# Binding a Greasy Groove Ringed by Charge

This target poses a mixed chemical problem. Its binding site offers oily and aromatic side chains that reward close cover, but lysines border them on one side and glutamates on another, and a polar loop lies nearby. A binder must cover the grease without setting like charges against each other. The target is a DUF3783 domain-containing protein from Clostridium, and the chain shown may be one domain of it. Every structure and every effect on binding described here is computed; none has been measured.

Target sequence: MNSSKNILVYGVEPSKILFLNSFFSKNRLPSCNCIDDSMENMIMSDILKDASKNTKCSSSKQSIIIFNNLSQVEMSTAIALIKKVLKPKPIFASITPNSITWTFAQLKEELINEKKFFEGK

Starting binder sequence: EEEDEVEDLFDLLRIFLRYLIYPAEKKGGKKSVKKKLKKKALKIKKKIAKYPPKDLNDFLDIFISELFSAFKSLIKKQ

Here is the predicted structure of the unmutated complex.
Amino acid sequence: MNSSKNILVYGVEPSKILFLNSFFSKNRLPSCNCIDDSMENMIMSDILKDASKNTKCSSSKQSIIIFNNLSQVEMSTAIALIKKVLKPKPIFASITPNSITWTFAQLKEELINEKKFFEGK
Amino acid sequence: EEEDEVEDLFDLLRIFLRYLIYPAEKKGGKKSVKKKLKKKALKIKKKIAKYPPKDLNDFLDIFISELFSAFKSLIKKQ
């Protein structure tokens, strides 16, 4: 009841979601829940609570994978599986005690800025 | 192939790094703490490339503990 495990997916086309879910099922990982730009103003805790939200994933220039409540081993496994399906690799993140109170827009901006720091500057 | 493994570990390291950076930034931590932690993470990436950990547990025990110790030292001075 409490800490459900989630894999939130942004910017990934639906056909890739099917492959990911198949791999995740075989590895005892949760199925993907899609996030799109219509959810940008939602707080991450609300997004996690209402996983029944039916938003279709669509491709974006930058895909993002957000883990919730996965162990280190589970995240490592998921990252490896996702990299086999998604090229170029997405940004990988996990919900933290701080980011759970942020909107998706805030989290997305932070993750993109961090990527720029590590890649370019 | 080995380069891909280093990148996988770095992706995981950045996930853990945010557990340290986000509280420091939000609670009025100095901008320099965030930058110093990111630079430490880059040094850890170089170490992983030269001395690959034997497995995930080895990585977590040695290098994540180093990052966490650096964070505690930086907060303690404030």

On the target, Phe67, Met75, Phe92, Phe117 and Phe118 supply much of the greasy surface. Lys83 and Lys89 carry positive charge, Glu110 and Glu114 negative charge, and the loop holds Thr96, Pro97 and Trp102. The starting binder is a 78-residue minibinder that meets this surface mostly through its helix 1, with support from helices 2 and 3. Each round edits the best design so far.

## Helix 1 against the strand and the lysines

Round one pairs phenylalanine 10 to leucine with arginine 18 to lysine, both on helix 1. Due to these edits, the interaction is predicted to be severely undermined, and the starting design stays the best so far. Phe10 lies against target Phe118. Arg18 hydrogen-bonds to the backbone of Phe92, pairs with Glu114 and covers Ala93 and Leu111. The edited binder has no reliably predicted placement, so its new contacts cannot be read. Leucine's lack of an aromatic ring may matter, but the two edits are not separated.

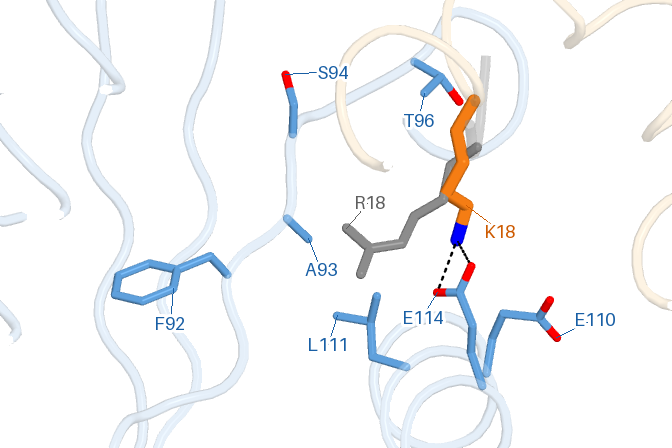
Arginine 18 to lysine, with the old side chain in gray, the new one in orange and target residues, including Phe92, Leu111 and Glu114, in blue. The close-ups each come from a single predicted structure, whose polar contacts are dashed; the discussion ignores those that don't recur across predictions.

Round two makes glutamate 7 to aspartate and aspartate 11 to glutamate. This pair may render the binder far more potent at binding the target than the best design so far, by prediction, and it is carried forward. Glu7 had paired with Lys89 alone; Asp7 pairs with both Lys83 and Lys89. Glu11 keeps the salt bridge to Lys89 and the contact with Phe92, but gives up Asp11's bridge to Lys83. Both positions stay acidic, and the exchanged chain lengths perhaps suit the lysines better.

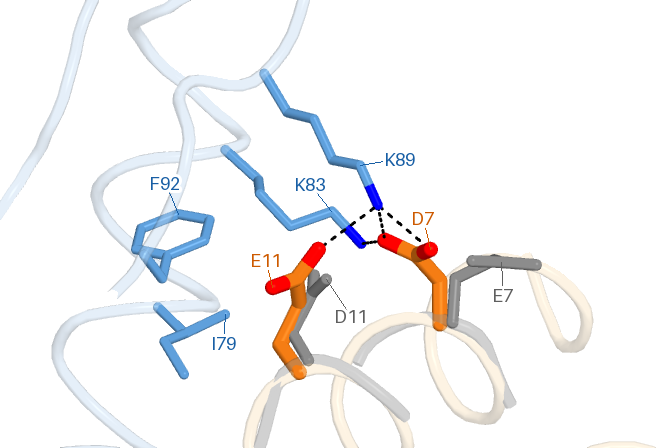
Aspartate 11 to glutamate and glutamate 7 to aspartate, beside target Lys83, Lys89 and Phe92.

## Helix 2 and the loop end of helix 1

Round three turns to helix 2, with lysine 38 to methionine and isoleucine 48 to leucine. The binder bearing these edits is predicted to engage the target far less tightly than the best design so far, which is kept. Lys38 lies along Phe117 and Phe118; Met38 keeps both and also reaches Glu114. Residue 48 has no steady target contact in either form. Leu17 does lose Phe118, but the contacts do not clearly explain so large a drop.

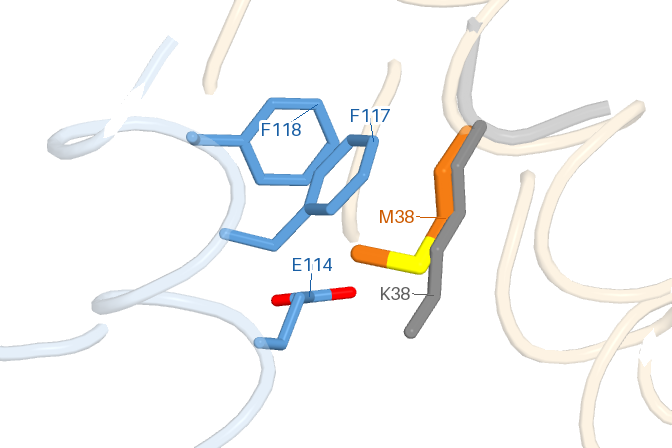
Lysine 38 to methionine, near target Glu114, Phe117 and Phe118.

Round four combines tyrosine 22 to glutamine, lysine 38 to methionine and isoleucine 64 to glutamine. Against the best design so far, the trio likely loses on binding, and it is set aside. Tyr22, on helix 1, touches Thr96, Asn98, Ser99, Trp102 and Glu110. Gln22 gains hydrogen bonds with Thr96 and Asn98 but leaves Ser99, Trp102 and Glu110. Met38 still covers Phe117 and Phe118, and residue 64 touches nothing steadily before or after. The lost aromatic surface may cost more than the new hydrogen bonds return, though the edits are not separated.

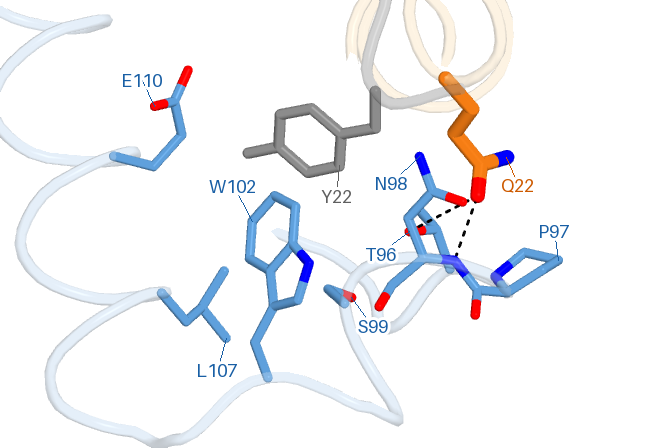
Tyrosine 22 to glutamine, among target residues including Thr96, Asn98, Trp102 and Glu110.

Round five joins phenylalanine 10 to tyrosine with tyrosine 22 to glutamate. Due to these edits, the interaction is predicted to be severely undermined, and the best design so far is unchanged. Phe10 had covered Phe118, and Tyr22 had spanned the loop and Glu110. No dependable placement is predicted for the edited binder. A plausible inference is that Glu22 brings negative charge towards Glu110.

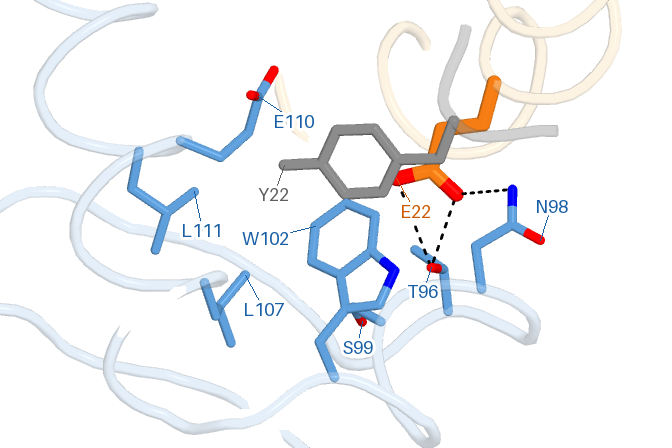
Tyrosine 22 to glutamate, with target residues including Asn98, Trp102 and Glu110.

## Position 8 and its neighbours

Round six makes aspartate 8 to glutamine on helix 1 and leucine 42 to threonine on helix 2. Together they may render the binder far less potent at binding the target, by prediction, and the best design so far stands. Asp8 pairs with Lys83 and rests on Ile79; Gln8 instead hydrogen-bonds to Ser76, both side chain and backbone. Leu42 covers Phe118, which Thr42 only grazes. Threonine, smaller and more polar, probably shields that ring poorly, but the share of each edit is unknown.

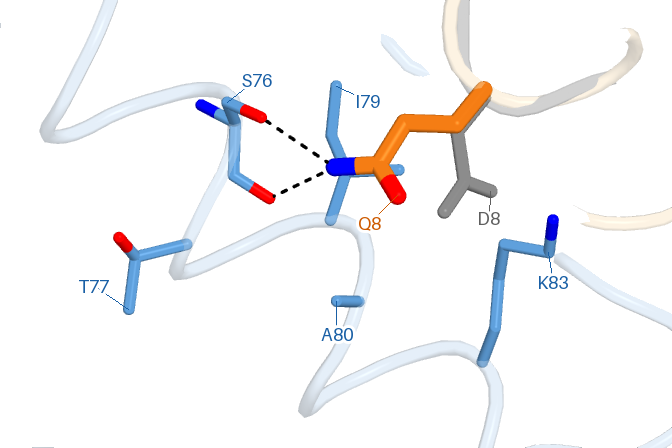
Aspartate 8 to glutamine, near target Ser76, Ile79 and Lys83.

Round seven brings aspartate 8 to isoleucine, phenylalanine 10 to tryptophan and lysine 27 to alanine, all on helix 1. The binder bearing these edits is predicted to engage the target more tightly than the best design so far, whose place it takes. Ile8 gives up the salt bridge with Lys83 but lies over Ser76, Ile79, Ala80 and the lysine itself. Trp10 keeps its contact with Phe118, while residue 27 has no steady contact either way. Isoleucine's greasy side chain probably suits Ile79 and Ala80, though no edit was tried alone.

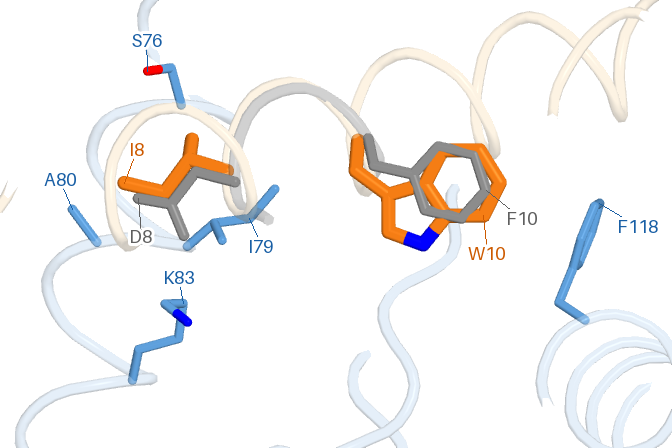
Aspartate 8 to isoleucine and phenylalanine 10 to tryptophan, with target Ile79, Ala80, Lys83 and Phe118 among those drawn.

## The loop contact and the Phe118 cover

Round eight pairs tyrosine 22 to tryptophan with alanine 24 to histidine. Against the best design so far, the pair likely ties on binding, and the earlier design is retained. Trp22 holds every target contact of Tyr22 and adds Leu107. Residue 24 touches nothing steadily in either form, and Glu11 loses some contact with Lys89. The larger ring seems to do the same job as the one it replaces.

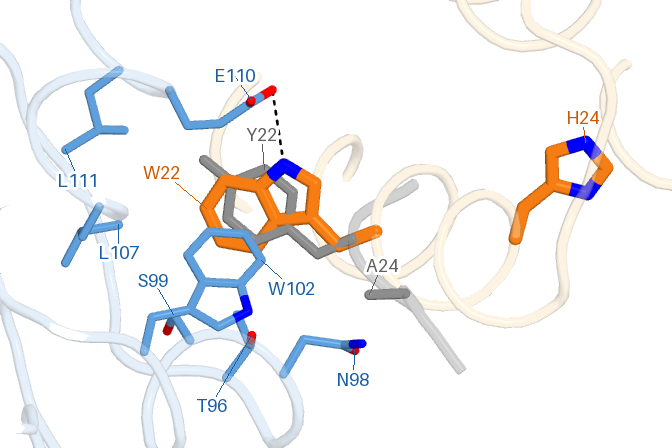
Tyrosine 22 to tryptophan and alanine 24 to histidine, near target residues including Trp102, Leu107 and Glu110.

Round nine places two acids, with arginine 14 to glutamate on helix 1 and leucine 42 to glutamate on helix 2. Due to these edits, the interaction is predicted to be severely undermined, and they are not carried forward. Arg14 pairs with Glu114 and covers Phe118, despite lying near the like-charged Lys89. Glu14 has no steady contact, and Glu42 abandons Phe118, as does Trp10. Repulsion between Glu14 and Glu114 is a likely contributor.

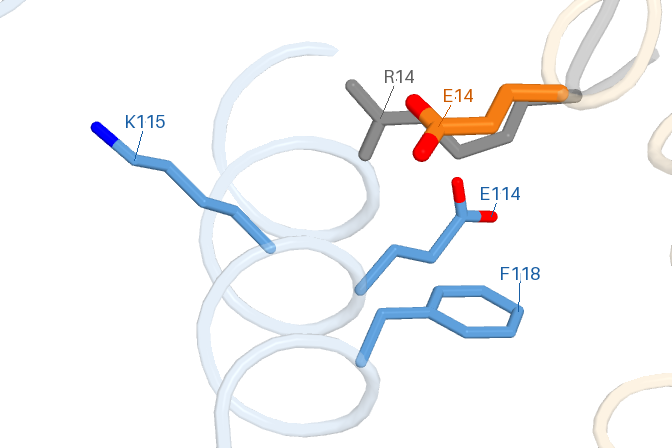
Arginine 14 to glutamate, near target Glu114, Lys115 and Phe118.

## Support from helix 3 and the rim of the loop

Round ten combines leucine 17 to lysine, lysine 39 to methionine and leucine 56 to arginine. The trio may render the binder far less potent at binding the target, by prediction, and the best design so far is kept. On helix 1, Lys17 retains Leu17's contact with Phe118 and gains a salt bridge with Glu114. On helix 2, Lys39 only brushes Phe117, and Met39 loses even that. On helix 3, Leu56 covers Gln72 and Val73, whereas Arg56 reaches neither. A charged chain is probably a poor substitute beside Val73, but the trio hides each edit's share.

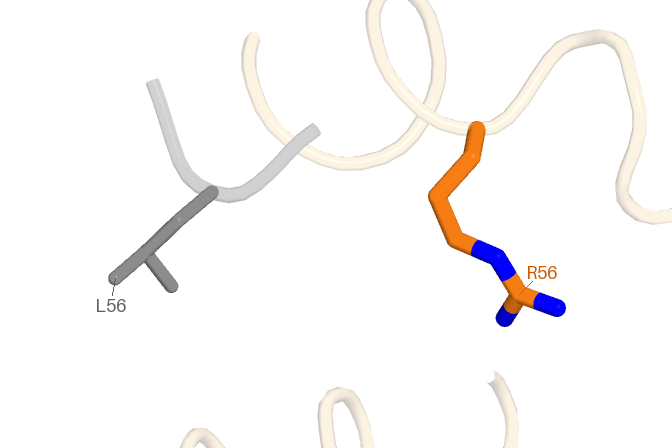
Leucine 56 to arginine, with the old binder laid onto the new pose and no target residue close enough to be drawn.

Round eleven makes arginine 14 to serine, tyrosine 19 to phenylalanine and leucine 42 to methionine. The binder bearing them is predicted to engage the target far less tightly than the best design so far, which remains in place. Ser14 loses both Glu114 and Phe118. Phe19 still lies on Thr96 and Pro97 but lacks the hydroxyl with which Tyr19 hydrogen-bonds to the backbone of Ile95. Met42 keeps Phe118. The short serine probably leaves a gap in the cover, though the edits cannot be ranked.

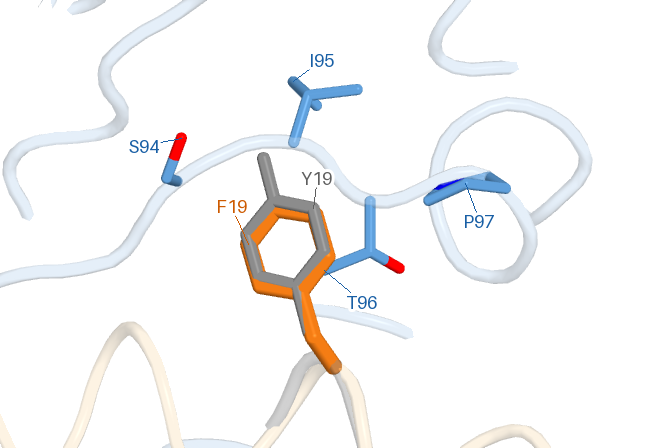
Tyrosine 19 to phenylalanine, beside target Ile95, Thr96 and Pro97, with Ser94 also drawn.

Round twelve sets tyrosine 22 to glutamate beside leucine 42 to glutamate. Against the best design so far, the pair likely loses on binding by a wide margin, and it is dropped. Glu22 keeps only Asn98, now with a hydrogen bond, and forfeits Thr96, Ser99, Trp102 and Glu110. Glu42 leaves Phe118, and Lys34 loses its salt bridge with Glu110. Charged, nonaromatic Glu22 is probably ill suited to replace the ring near Trp102.

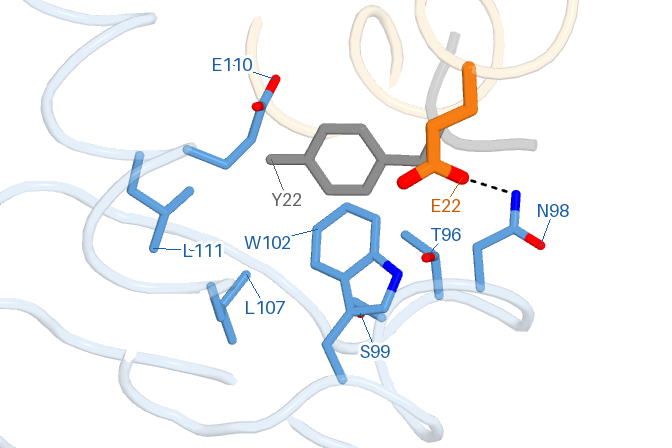
Tyrosine 22 to glutamate, with target residues including Asn98, Ser99, Trp102 and Glu110.

## Charge along helix 1

Round thirteen makes glutamate 11 to lysine and leucine 42 to isoleucine. Due to these edits, the interaction is predicted to be severely undermined, and the best design so far does not change. Glu11 pairs with Lys89 and also touches Ile79 and Phe92; Leu42 covers Phe118. The edited binder is not placed with any certainty. Lys11 would set positive charge against Lys89, a likely but unisolated cause.

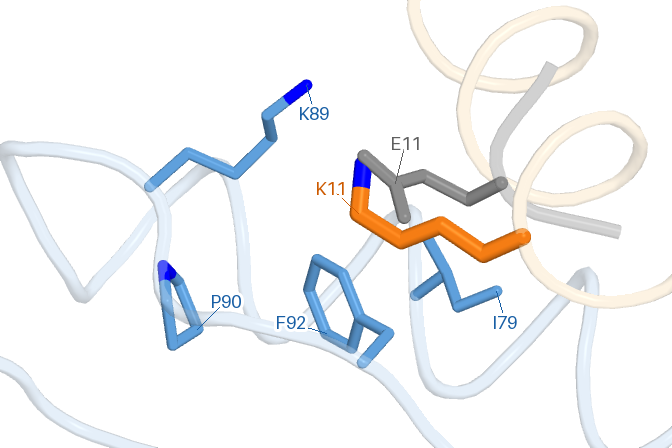
Glutamate 11 to lysine, with the variant laid onto the earlier design's pose near target Ile79, Lys89 and Phe92.

Round fourteen tries tyrosine 22 to phenylalanine with leucine 60 to isoleucine on helix 3. This pair may render the binder equally potent at binding the target, by prediction, and the best design so far is retained. Phe22 keeps Ser99, Trp102 and Glu110 and adds Leu107, but lets go of Thr96 and Asn98. Ile60 settles on Gln72, which Leu60 merely grazes. The aromatic ring seems to matter more at position 22 than the hydroxyl.

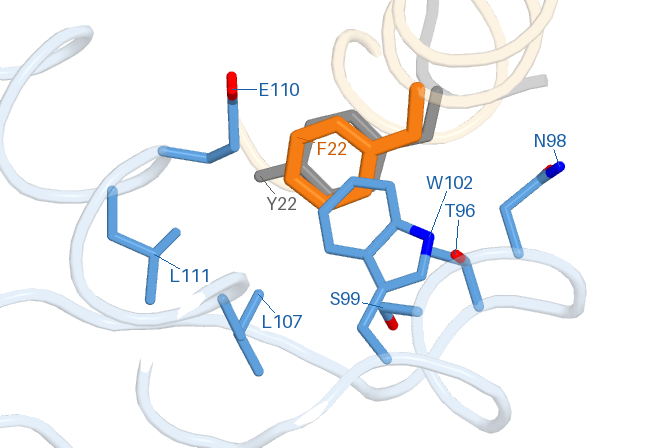
Tyrosine 22 to phenylalanine, among target residues including Asn98, Trp102, Leu107 and Glu110.

Round fifteen makes arginine 14 to lysine on helix 1 and lysine 34 to valine on helix 2. The binder bearing both is predicted to engage the target more tightly than the best design so far, and it becomes the new one. Lys14 keeps Phe118 and gives up the salt bridge with Glu114, but no longer crowds Lys89. Val34 has no steady contact, so Lys34's bridge to Glu110 is gone. Easing the repulsion from Lys89 while keeping Phe118 covered may help, though the pair is not separated.

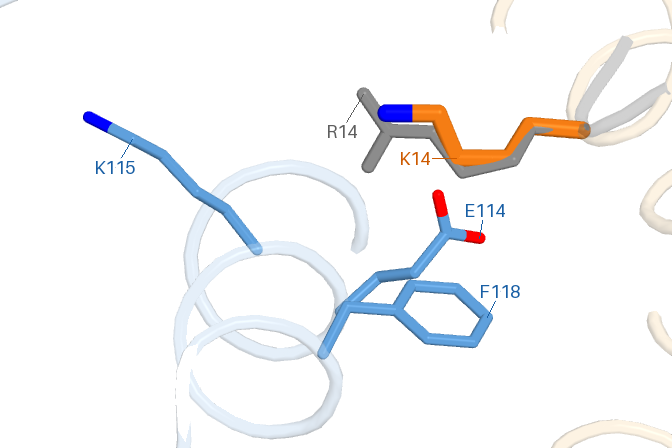
Arginine 14 to lysine, near target Glu114, Lys115 and Phe118.

Round sixteen combines glutamate 25 to lysine, lysine 38 to methionine and isoleucine 48 to leucine. Against the best design so far, the trio likely loses on binding, and it is not adopted. Glu25 sits near like-charged Glu110, and Lys25 turns that into a salt bridge. Met38 keeps Phe117 and Phe118 and adds Glu114, while residue 48 again has no steady contact. Tyr22 loses Thr96 but gains Glu114. These contacts look favourable on balance and do not explain the loss.

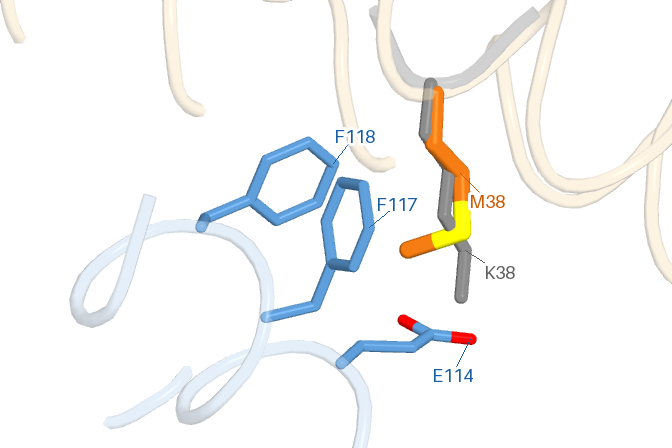
Lysine 38 to methionine, near target Glu114, Phe117 and Phe118.

The design from round fifteen is therefore the overall best, and is predicted to bind far better than the starting one.

Final binder sequence: EEEDEVDILWELLKIFLRYLIYPAEKAGGKKSVVKKLKKKALKIKKKIAKYPPKDLNDFLDIFISELFSAFKSLIKKQ

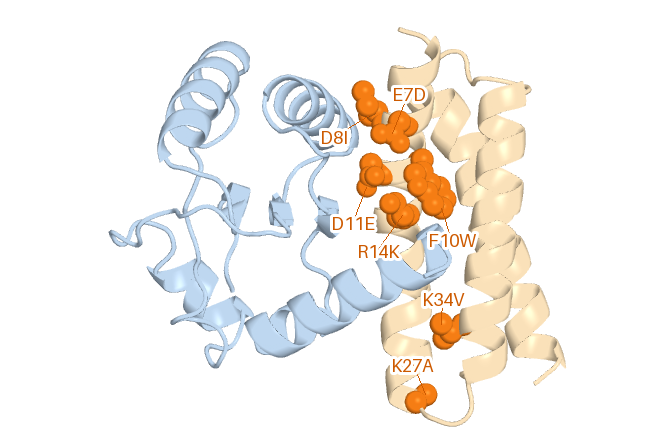
The whole final complex, with the target in pale blue, the binder in pale orange and the side chains that differ from the start shown as orange spheres.

## What this target wants from a binder

The predictions favor a helix 1 whose chemistry changes along its length. Near Lys83 and Lys89, they favor acids at positions 7 and 11, with aspartate and glutamate respectively the best pairing tried. Position 8 appears to suit greasy isoleucine over Ile79 and Ala80, although its gain came in company.

Phe118 wants steady cover. Tryptophan at position 10 belongs to an improved design, and leucine at 42 outlasts every replacement tried, though each of those was tested alongside another edit. Position 14 seems to want a long, positive chain: lysine fared well there, while glutamate and serine appeared in losing combinations.

At the loop, position 22 wants an aromatic ring. Tyrosine, tryptophan and phenylalanine are predicted to be about equal, while glutamine and glutamate appeared only in weaker designs. Tyr19, Arg18 and Leu56 are best left alone on present evidence, as is Lys38, whose change to methionine accompanied a loss each time for reasons the contacts do not show.

What to avoid is acid near Glu110 and Glu114, added positive charge beside Lys89, and polar or charged replacements for greasy cover. Nor should salt bridges be counted as gains in themselves: the best design gave up several, and some losing designs acquired new ones.